Biochemist: A phenylalanine on one helix of the target, a putative transcriptional regulator from Neorhizobium, is ringed by nanobody side chains.

The target sequence is MATLRINIATASDIIADFEASRNPGKPTYSFATWQDLHAALTPNRVAILAAMKNRGGMTMREVSRLVKRDFRPVHADLAGLLKIGLLDRHEAGVIFPYTDVHIDISDISKAA

The starting nanobody is QVQLVESGGGSVQAGGSLRLSCAASGSTFIIFVMGWFRQAPGKEREGVAALISSDGSTYYANSVKGRFTVSLDNAKNTVYLQMNSLKPEDTALYYCAAIVIIPFGGDHPIFVKYWGQGTQVTVSA

Here is the predicted structure of the unmutated complex.
Amino acid sequence: MATLRINIATASDIIADFEASRNPGKPTYSFATWQDLHAALTPNRVAILAAMKNRGGMTMREVSRLVKRDFRPVHADLAGLLKIGLLDRHEAGVIFPYTDVHIDISDISKAA
Amino acid sequence: QVQLVESGGGSVQAGGSLRLSCAASGSTFIIFVMGWFRQAPGKEREGVAALISSDGSTYYANSVKGRFTVSLDNAKNTVYLQMNSLKPEDTALYYCAAIVIIPFGGDHPIFVKYWGQGTQVTVSA
């Protein structure tokens, strides 16, 4: 199973990384700016990803029970994570198919 | 999430041909770049060929120019690598890789890079 890498990168950086084969075998999820990353990955949403990692598909109610939060705000968080593609639909509900997450903000100066 | 599945690997004699396929499937996405990498035993992974979906631009490693052709079927989200005039030094595990776009807020796309599991190509003298 793979570790998901999340970073901040421009389209030019991403093409250059692709050509140079940097981080081979590691799926990478790149936001254009820090503001975009911050808006997408709230503390509650990060907690959901941390709880769901290394698990199979699960229903949204199962996620709610797992993180011990009310269903409606969890459902809203899950819908947001699905919209940006960090979660995927699964026959059993939703899935986060990674064993770990590594957030790399070493390039935060590019966020301007 | 997007999954990449390679196929078409195998064993051939030098001078032979193989065609690799890589199908991308999953949630809603737009292909930005798709390409092929390879790793021979004891060597680092290297880029072989790539295609930028928006303008059709291609890249080839110098060692494969004129012998390999990359192409993309947008309707099937499938990239192909036609490998002709194969040499023993082309022996490697071949990986598909893709960069896709997921819209976020309309103005700031999210770019996601995915890798396939690899398919073995063996070229005997």

How should I read the comparisons?

Structural biologist: Structures and outcomes alike are computed, with each effect inferred by comparing predicted interfaces rather than measured. Every variant is judged against the parent, the best design so far. Mutations are always in the nanobody, which is numbered sequentially.

Biochemist: What does A97G do? Ala97, in CDR3, rests against that phenylalanine, target Phe18.

Structural biologist: Predicted affinity is about the same. Glycine only grazes the ring, so the methyl group seems dispensable. The parent stays.

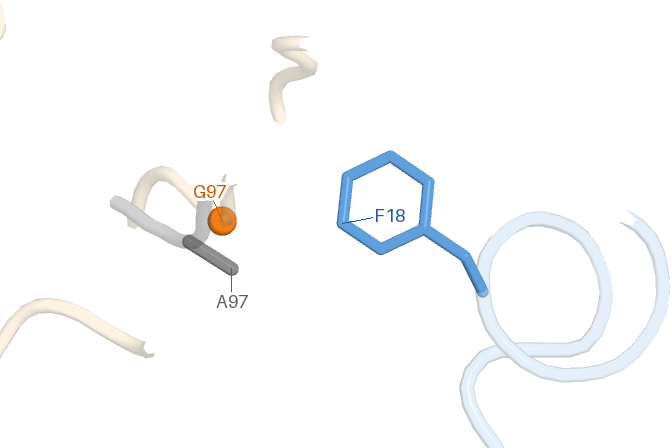
A97G beside Phe18, with the old side chain gray, the new one orange and target residues blue. These views use one predicted model apiece and draw its polar contacts as dashes; the text goes by what most predictions agree on, which may be fewer bonds.

Biochemist: And G35R, in CDR1, where glycine hardly reaches target Phe18?

Structural biologist: The calculation has no real preference, so Gly35 stays. Arginine hydrogen-bonds to the target backbone at Phe18, Glu19 and Ser21, but the nanobody's Phe37 and Ala50 lose contact with Phe18, perhaps cancelling the gain.

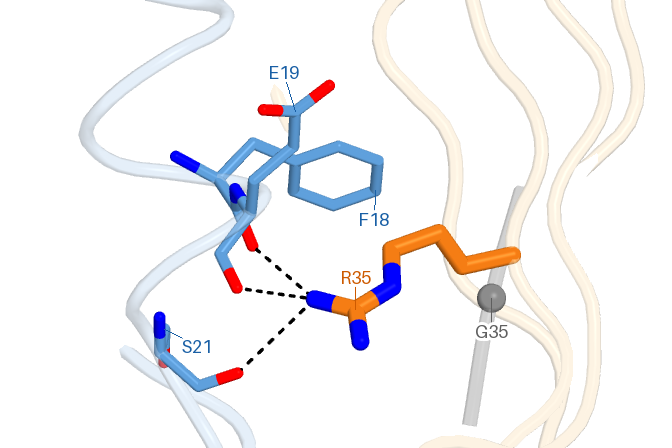
G35R with target Phe18, Glu19 and Ser21.

Biochemist: Ile99 in CDR3 lies against target Ile14 and Phe18. What about I99F?

Structural biologist: Predicted affinity is far lower, and no reliable binding arrangement emerges. A rigid ring may be too bulky against this helix.

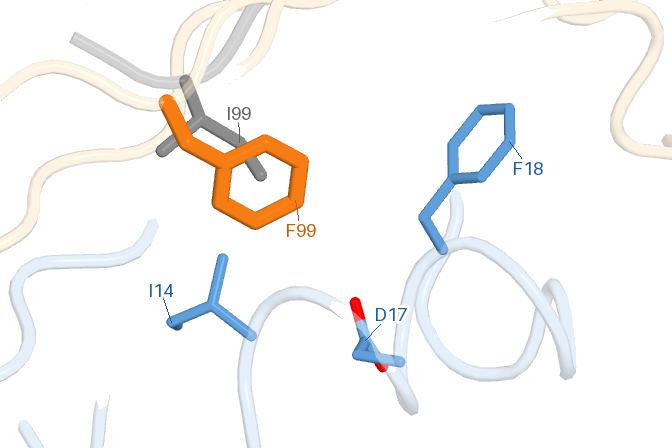
I99F with target Ile14, Asp17 and Phe18.

Biochemist: F111M changes a CDR3 residue that touches target Ala11 and Ile14 and pairs backbones with Ser30.

Structural biologist: It is disfavored by the calculation, and the model cannot place the nanobody with confidence. Flexible methionine may be a poor substitute for a broad aromatic face.

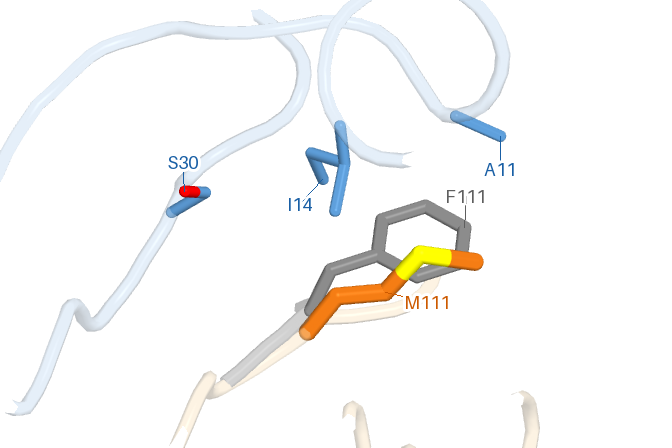
F111M with target Ala11, Ile14 and Ser30.

Biochemist: How does F104D fare? That CDR3 ring sits on target Ile84.

Structural biologist: Predicted affinity is lower. Aspartate merely brushes target Lys83 and Ile84, probably giving up hydrophobic packing without earning a salt bridge.

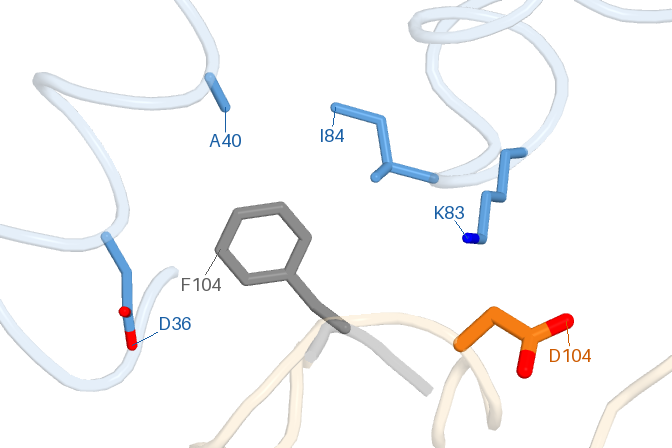
F104D with target Asp36, Ala40, Lys83 and Ile84.

Biochemist: In CDR2, Ala50 touches target Phe18. What happens with A50W?

Structural biologist: Predicted affinity is higher, and this becomes the parent. Tryptophan covers both Phe18 and Glu19, plausibly burying surface that alanine cannot reach. The nanobody's Lys113 also gains a salt bridge to target Asp17.

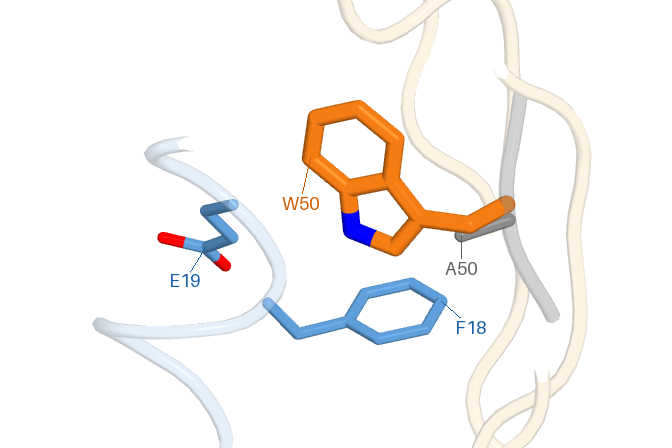
A50W with target Phe18 and Glu19.

Biochemist: Besides that bridge, Lys113 in CDR3 bonds to the backbone of target Arg22 and pairs backbones with Thr28. What about K113I?

Structural biologist: The calculation favors it, so it is carried forward. Isoleucine keeps the Thr28 pairing and packs against target Ile14, while the nanobody's Ile99 picks up Ile15. In this background, nonpolar packing may outweigh the lost polar bonds.

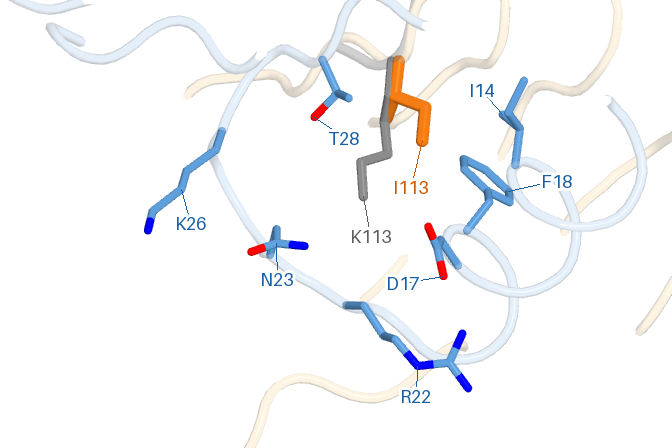
K113I with target Ile14, Asp17, Arg22 and Thr28.

Biochemist: Ile110 in CDR3 nestles among target Tyr29, Phe31 and Ile84. Does I110M matter?

Structural biologist: Predicted affinity is lower. Methionine touches the same residues, but the nanobody's Ile102 and Phe104 lose contacts with target Tyr29 and Asp36. An unbranched chain may support the loop less well.

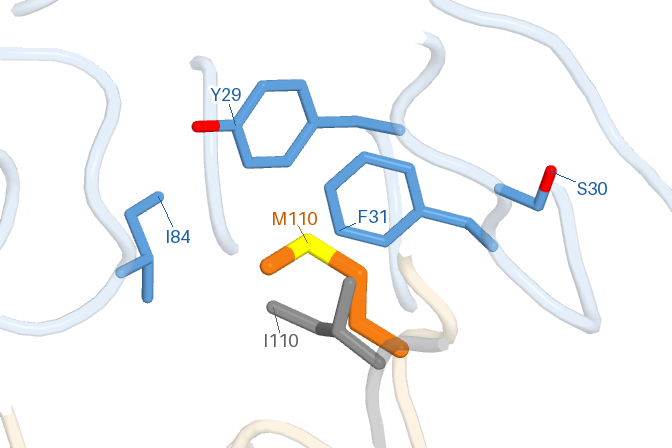
I110M with target Tyr29, Ser30, Phe31 and Ile84.

Biochemist: And S27D, where the CDR1 serine only skims target Leu82?

Structural biologist: That variant is disfavored by the calculation. Aspartate is just as peripheral, and contacts elsewhere shift both ways, so the cause is unclear.

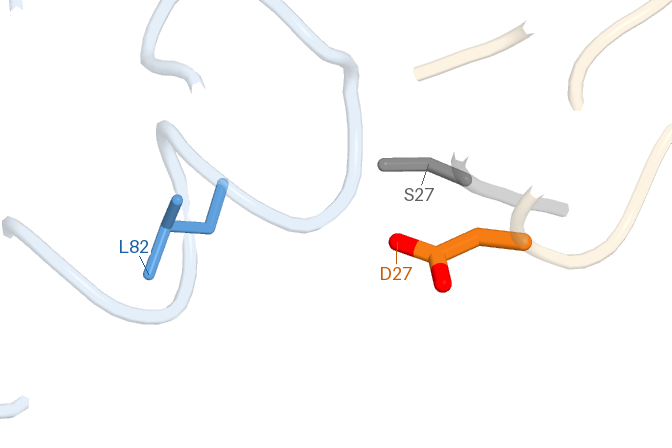
S27D with target Leu82.

Biochemist: P109L replaces a CDR3 proline that scarcely meets target Ser30.

Structural biologist: Predicted affinity hardly moves, and the parent stands. Leucine only brushes target Phe31 and Asp36, which suggests this side chain contributes little directly.

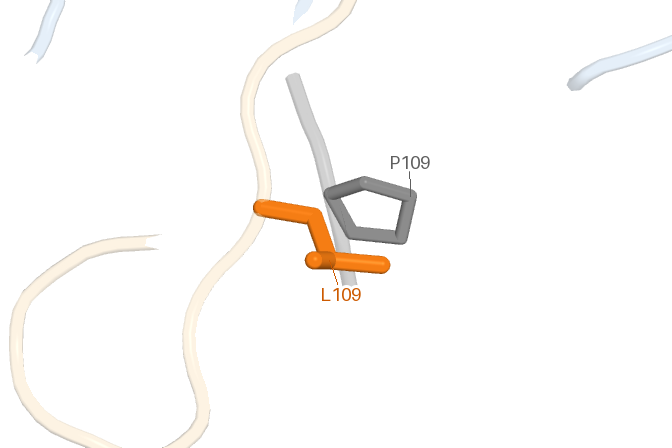
P109L, with no target residue close enough to draw.

Biochemist: What about S53A, P109M and I110V together? Ser53 in CDR2 has no steady contact, Pro109 is marginal, and Ile110 meets target Tyr29, Phe31 and Ile84.

Structural biologist: The combination is favored by the calculation and becomes the parent. Ala53 stays clear, Met109 remains marginal, and Val110 keeps the same partners. The nanobody's Phe32, Val33 and Phe37 gain contacts along the Phe18 helix, hinting at better seating, but no single mutation can take the credit.

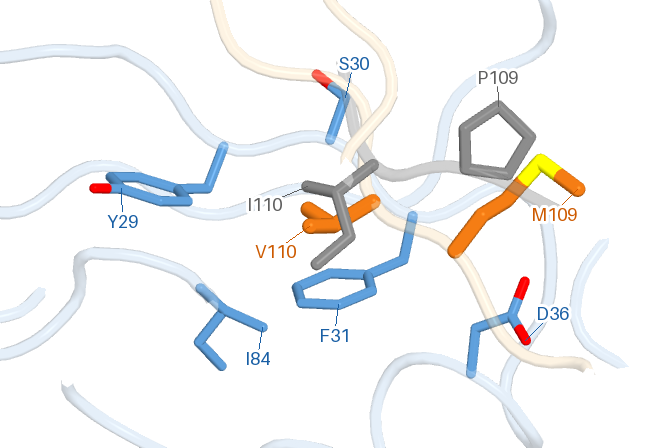
I110V and P109M with target Tyr29, Phe31, Asp36 and Ile84.

Biochemist: Val112 in CDR3 leans on target Tyr29. What does V112I do?

Structural biologist: Predicted affinity is essentially unchanged. Isoleucine leans on the same ring, apparently gaining nothing from its extra carbon, so valine stays.

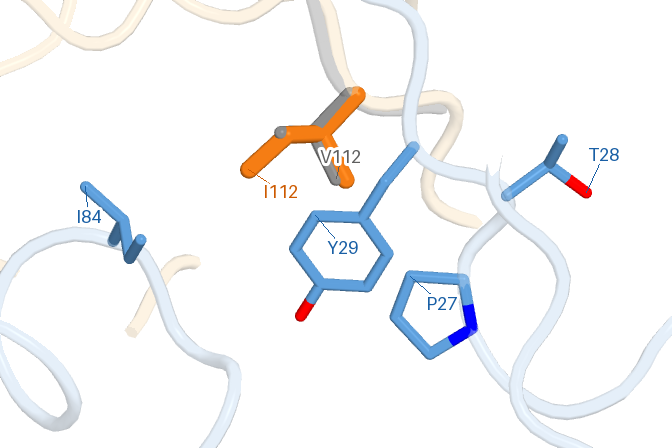
V112I with target Pro27, Thr28, Tyr29 and Ile84.

Biochemist: Take M109P, V110L and I113L together. Met109 is peripheral, Val110 sits among target Tyr29, Phe31 and Ile84, and Ile113 now touches target Phe18 while pairing with Thr28.

Structural biologist: The calculation rates them level with the parent, which stays. Proline is peripheral too, and both leucines keep their predecessors' partners, so similar packing probably explains the tie.

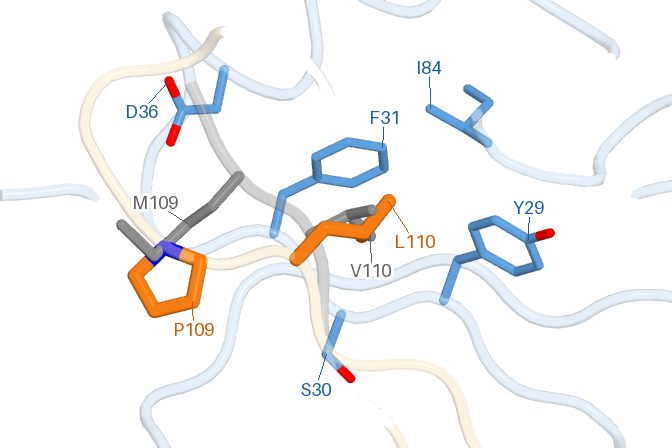
V110L and M109P with target Tyr29, Phe31, Asp36 and Ile84.

Biochemist: And F32I, V33M and I99Q? In CDR1, Phe32 covers target Ala11 and Ile15, and Val33 touches Ile15 and Phe18. Ile99 spans target Ile14, Ile15 and Phe18.

Structural biologist: Predicted affinity is lower. Ile32 loses steady contact, Met33 keeps only Phe18, and Gln99 retains Ile14 and Phe18, adding a hydrogen bond to the Ile14 backbone. All three let go of target Ile15, a plausible cost, though their effects cannot be separated.

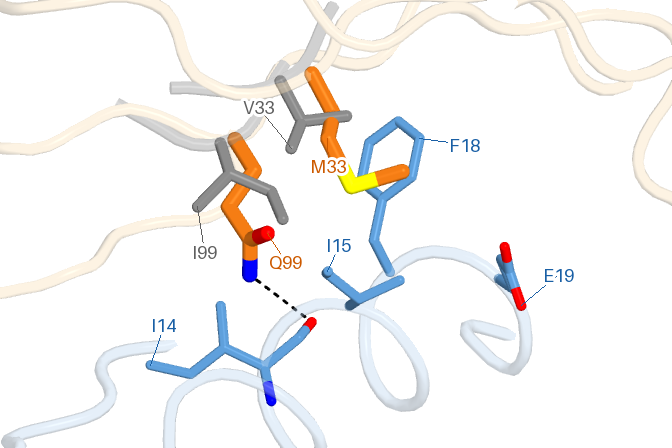
I99Q and V33M with target Ile14, Ile15, Phe18 and Glu19.

Biochemist: Phe111 now lies against target Ile14 and Ser30. How does F111W compare?

Structural biologist: It is neither favored nor disfavored by the calculation, so phenylalanine stays. Tryptophan packs on target Ala11 and Ile14 and keeps the Ser30 backbone bond. Set beside methionine, this suggests that an aromatic ring matters here.

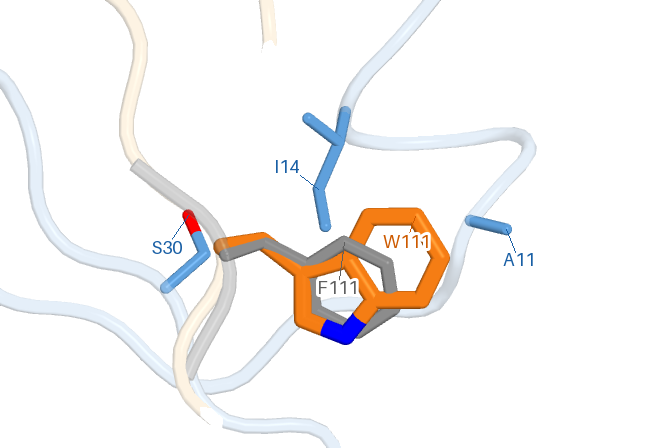
F111W with target Ala11, Ile14 and Ser30.

Biochemist: I113K puts lysine back where isoleucine touches target Phe18 and pairs with Thr28. What follows?

Structural biologist: Predicted affinity is higher, making this the parent. Lysine keeps the pairing, restores the salt bridge to target Asp17 and hydrogen-bonds to Ser21. The opposite swap is favored before S53A, P109M and I110V arrive, so the preference may depend on background, or reflect variability in the predictions.

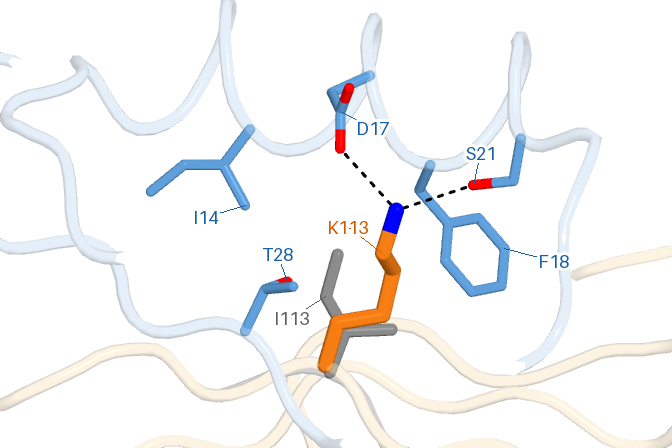
I113K with target Ile14, Asp17, Phe18, Ser21 and Thr28.

Biochemist: What about W50H, A97Y and I102Q? Trp50 covers target Phe18 and Glu19, also hydrogen-bonding to the glutamate. Ala97 touches Phe18, and Ile102 in CDR3 rests on target Ile84.

Structural biologist: The set is strongly disfavored by the calculation. His50 loses Glu19, Tyr97 still meets Phe18, and Gln102 trades packing for a hydrogen bond to the Ile84 backbone. The nanobody's Val110 loses Ile84 too. Weaker packing or crowding could be responsible, but no mutation is isolated.

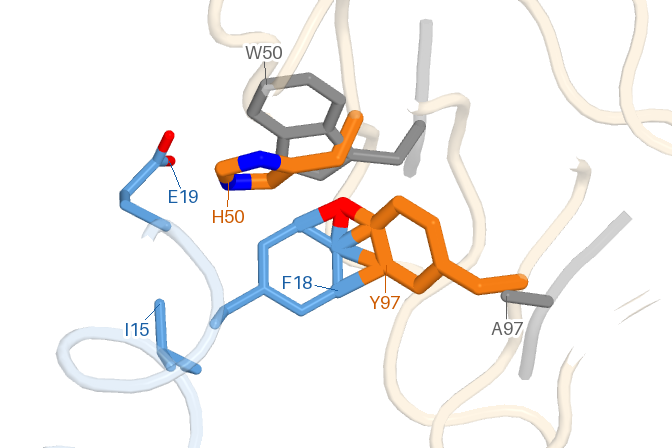
W50H and A97Y with target Ile15, Phe18 and Glu19.

Biochemist: And A97G in this parent, where Ala97 still touches target Phe18?

Structural biologist: Again, predicted affinity is about the same. Glycine hardly reaches the ring, so the methyl seems dispensable with Trp50 present too. Alanine stays.

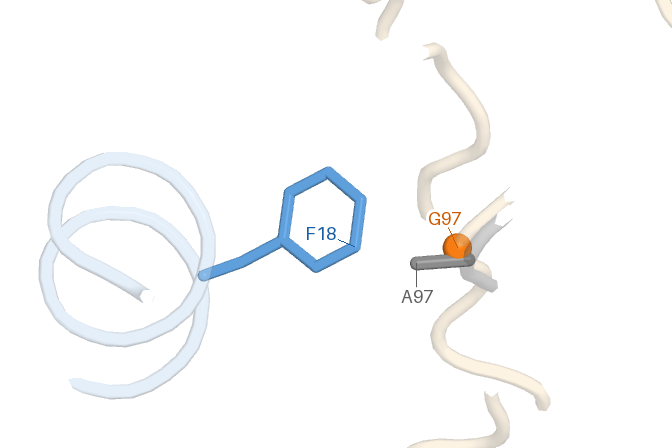
A97G with target Phe18.

Biochemist: Which design is best overall?

Structural biologist: The one carrying A50W, S53A, P109M and I110V, with Lys113 restored. Its predicted affinity is far higher than the starting nanobody's, and its interface is modelled with confidence.

Its sequence is QVQLVESGGGSVQAGGSLRLSCAASGSTFIIFVMGWFRQAPGKEREGVAWLIASDGSTYYANSVKGRFTVSLDNAKNTVYLQMNSLKPEDTALYYCAAIVIIPFGGDHMVFVKYWGQGTQVTVSA

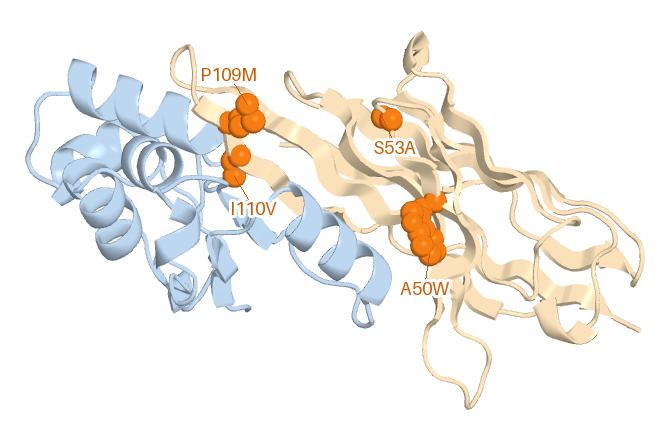
The whole final complex, target pale blue and nanobody pale orange, with side chains that differ from the start as orange spheres.

Biochemist: So what does this target want from a binder?

Structural biologist: The predictions favor hydrophobic cover on two patches. Around target Ile14, Ile15 and Phe18, the nanobody supplies Phe32, Val33, Phe37, Ile99, an aromatic at 111 and a tryptophan at 50 that also reaches target Glu19. Around target Tyr29, Phe31 and Ile84, it supplies Ile102, Phe104 and branched aliphatic residues at 110 and 112. The backbones of nanobody residues 111 and 113 pair with the target strand at Ser30 and Thr28, and in the final background lysine is preferred at 113, facing target Asp17.

Nanobody position 109 is tolerant, and 97 accepts alanine or glycine. The predictions argue against phenylalanine at 99, methionine at 110 or 111, and aspartate at 27 or 104. Extra hydrogen bonds bring no predicted gain in the variants that give up packing on these patches.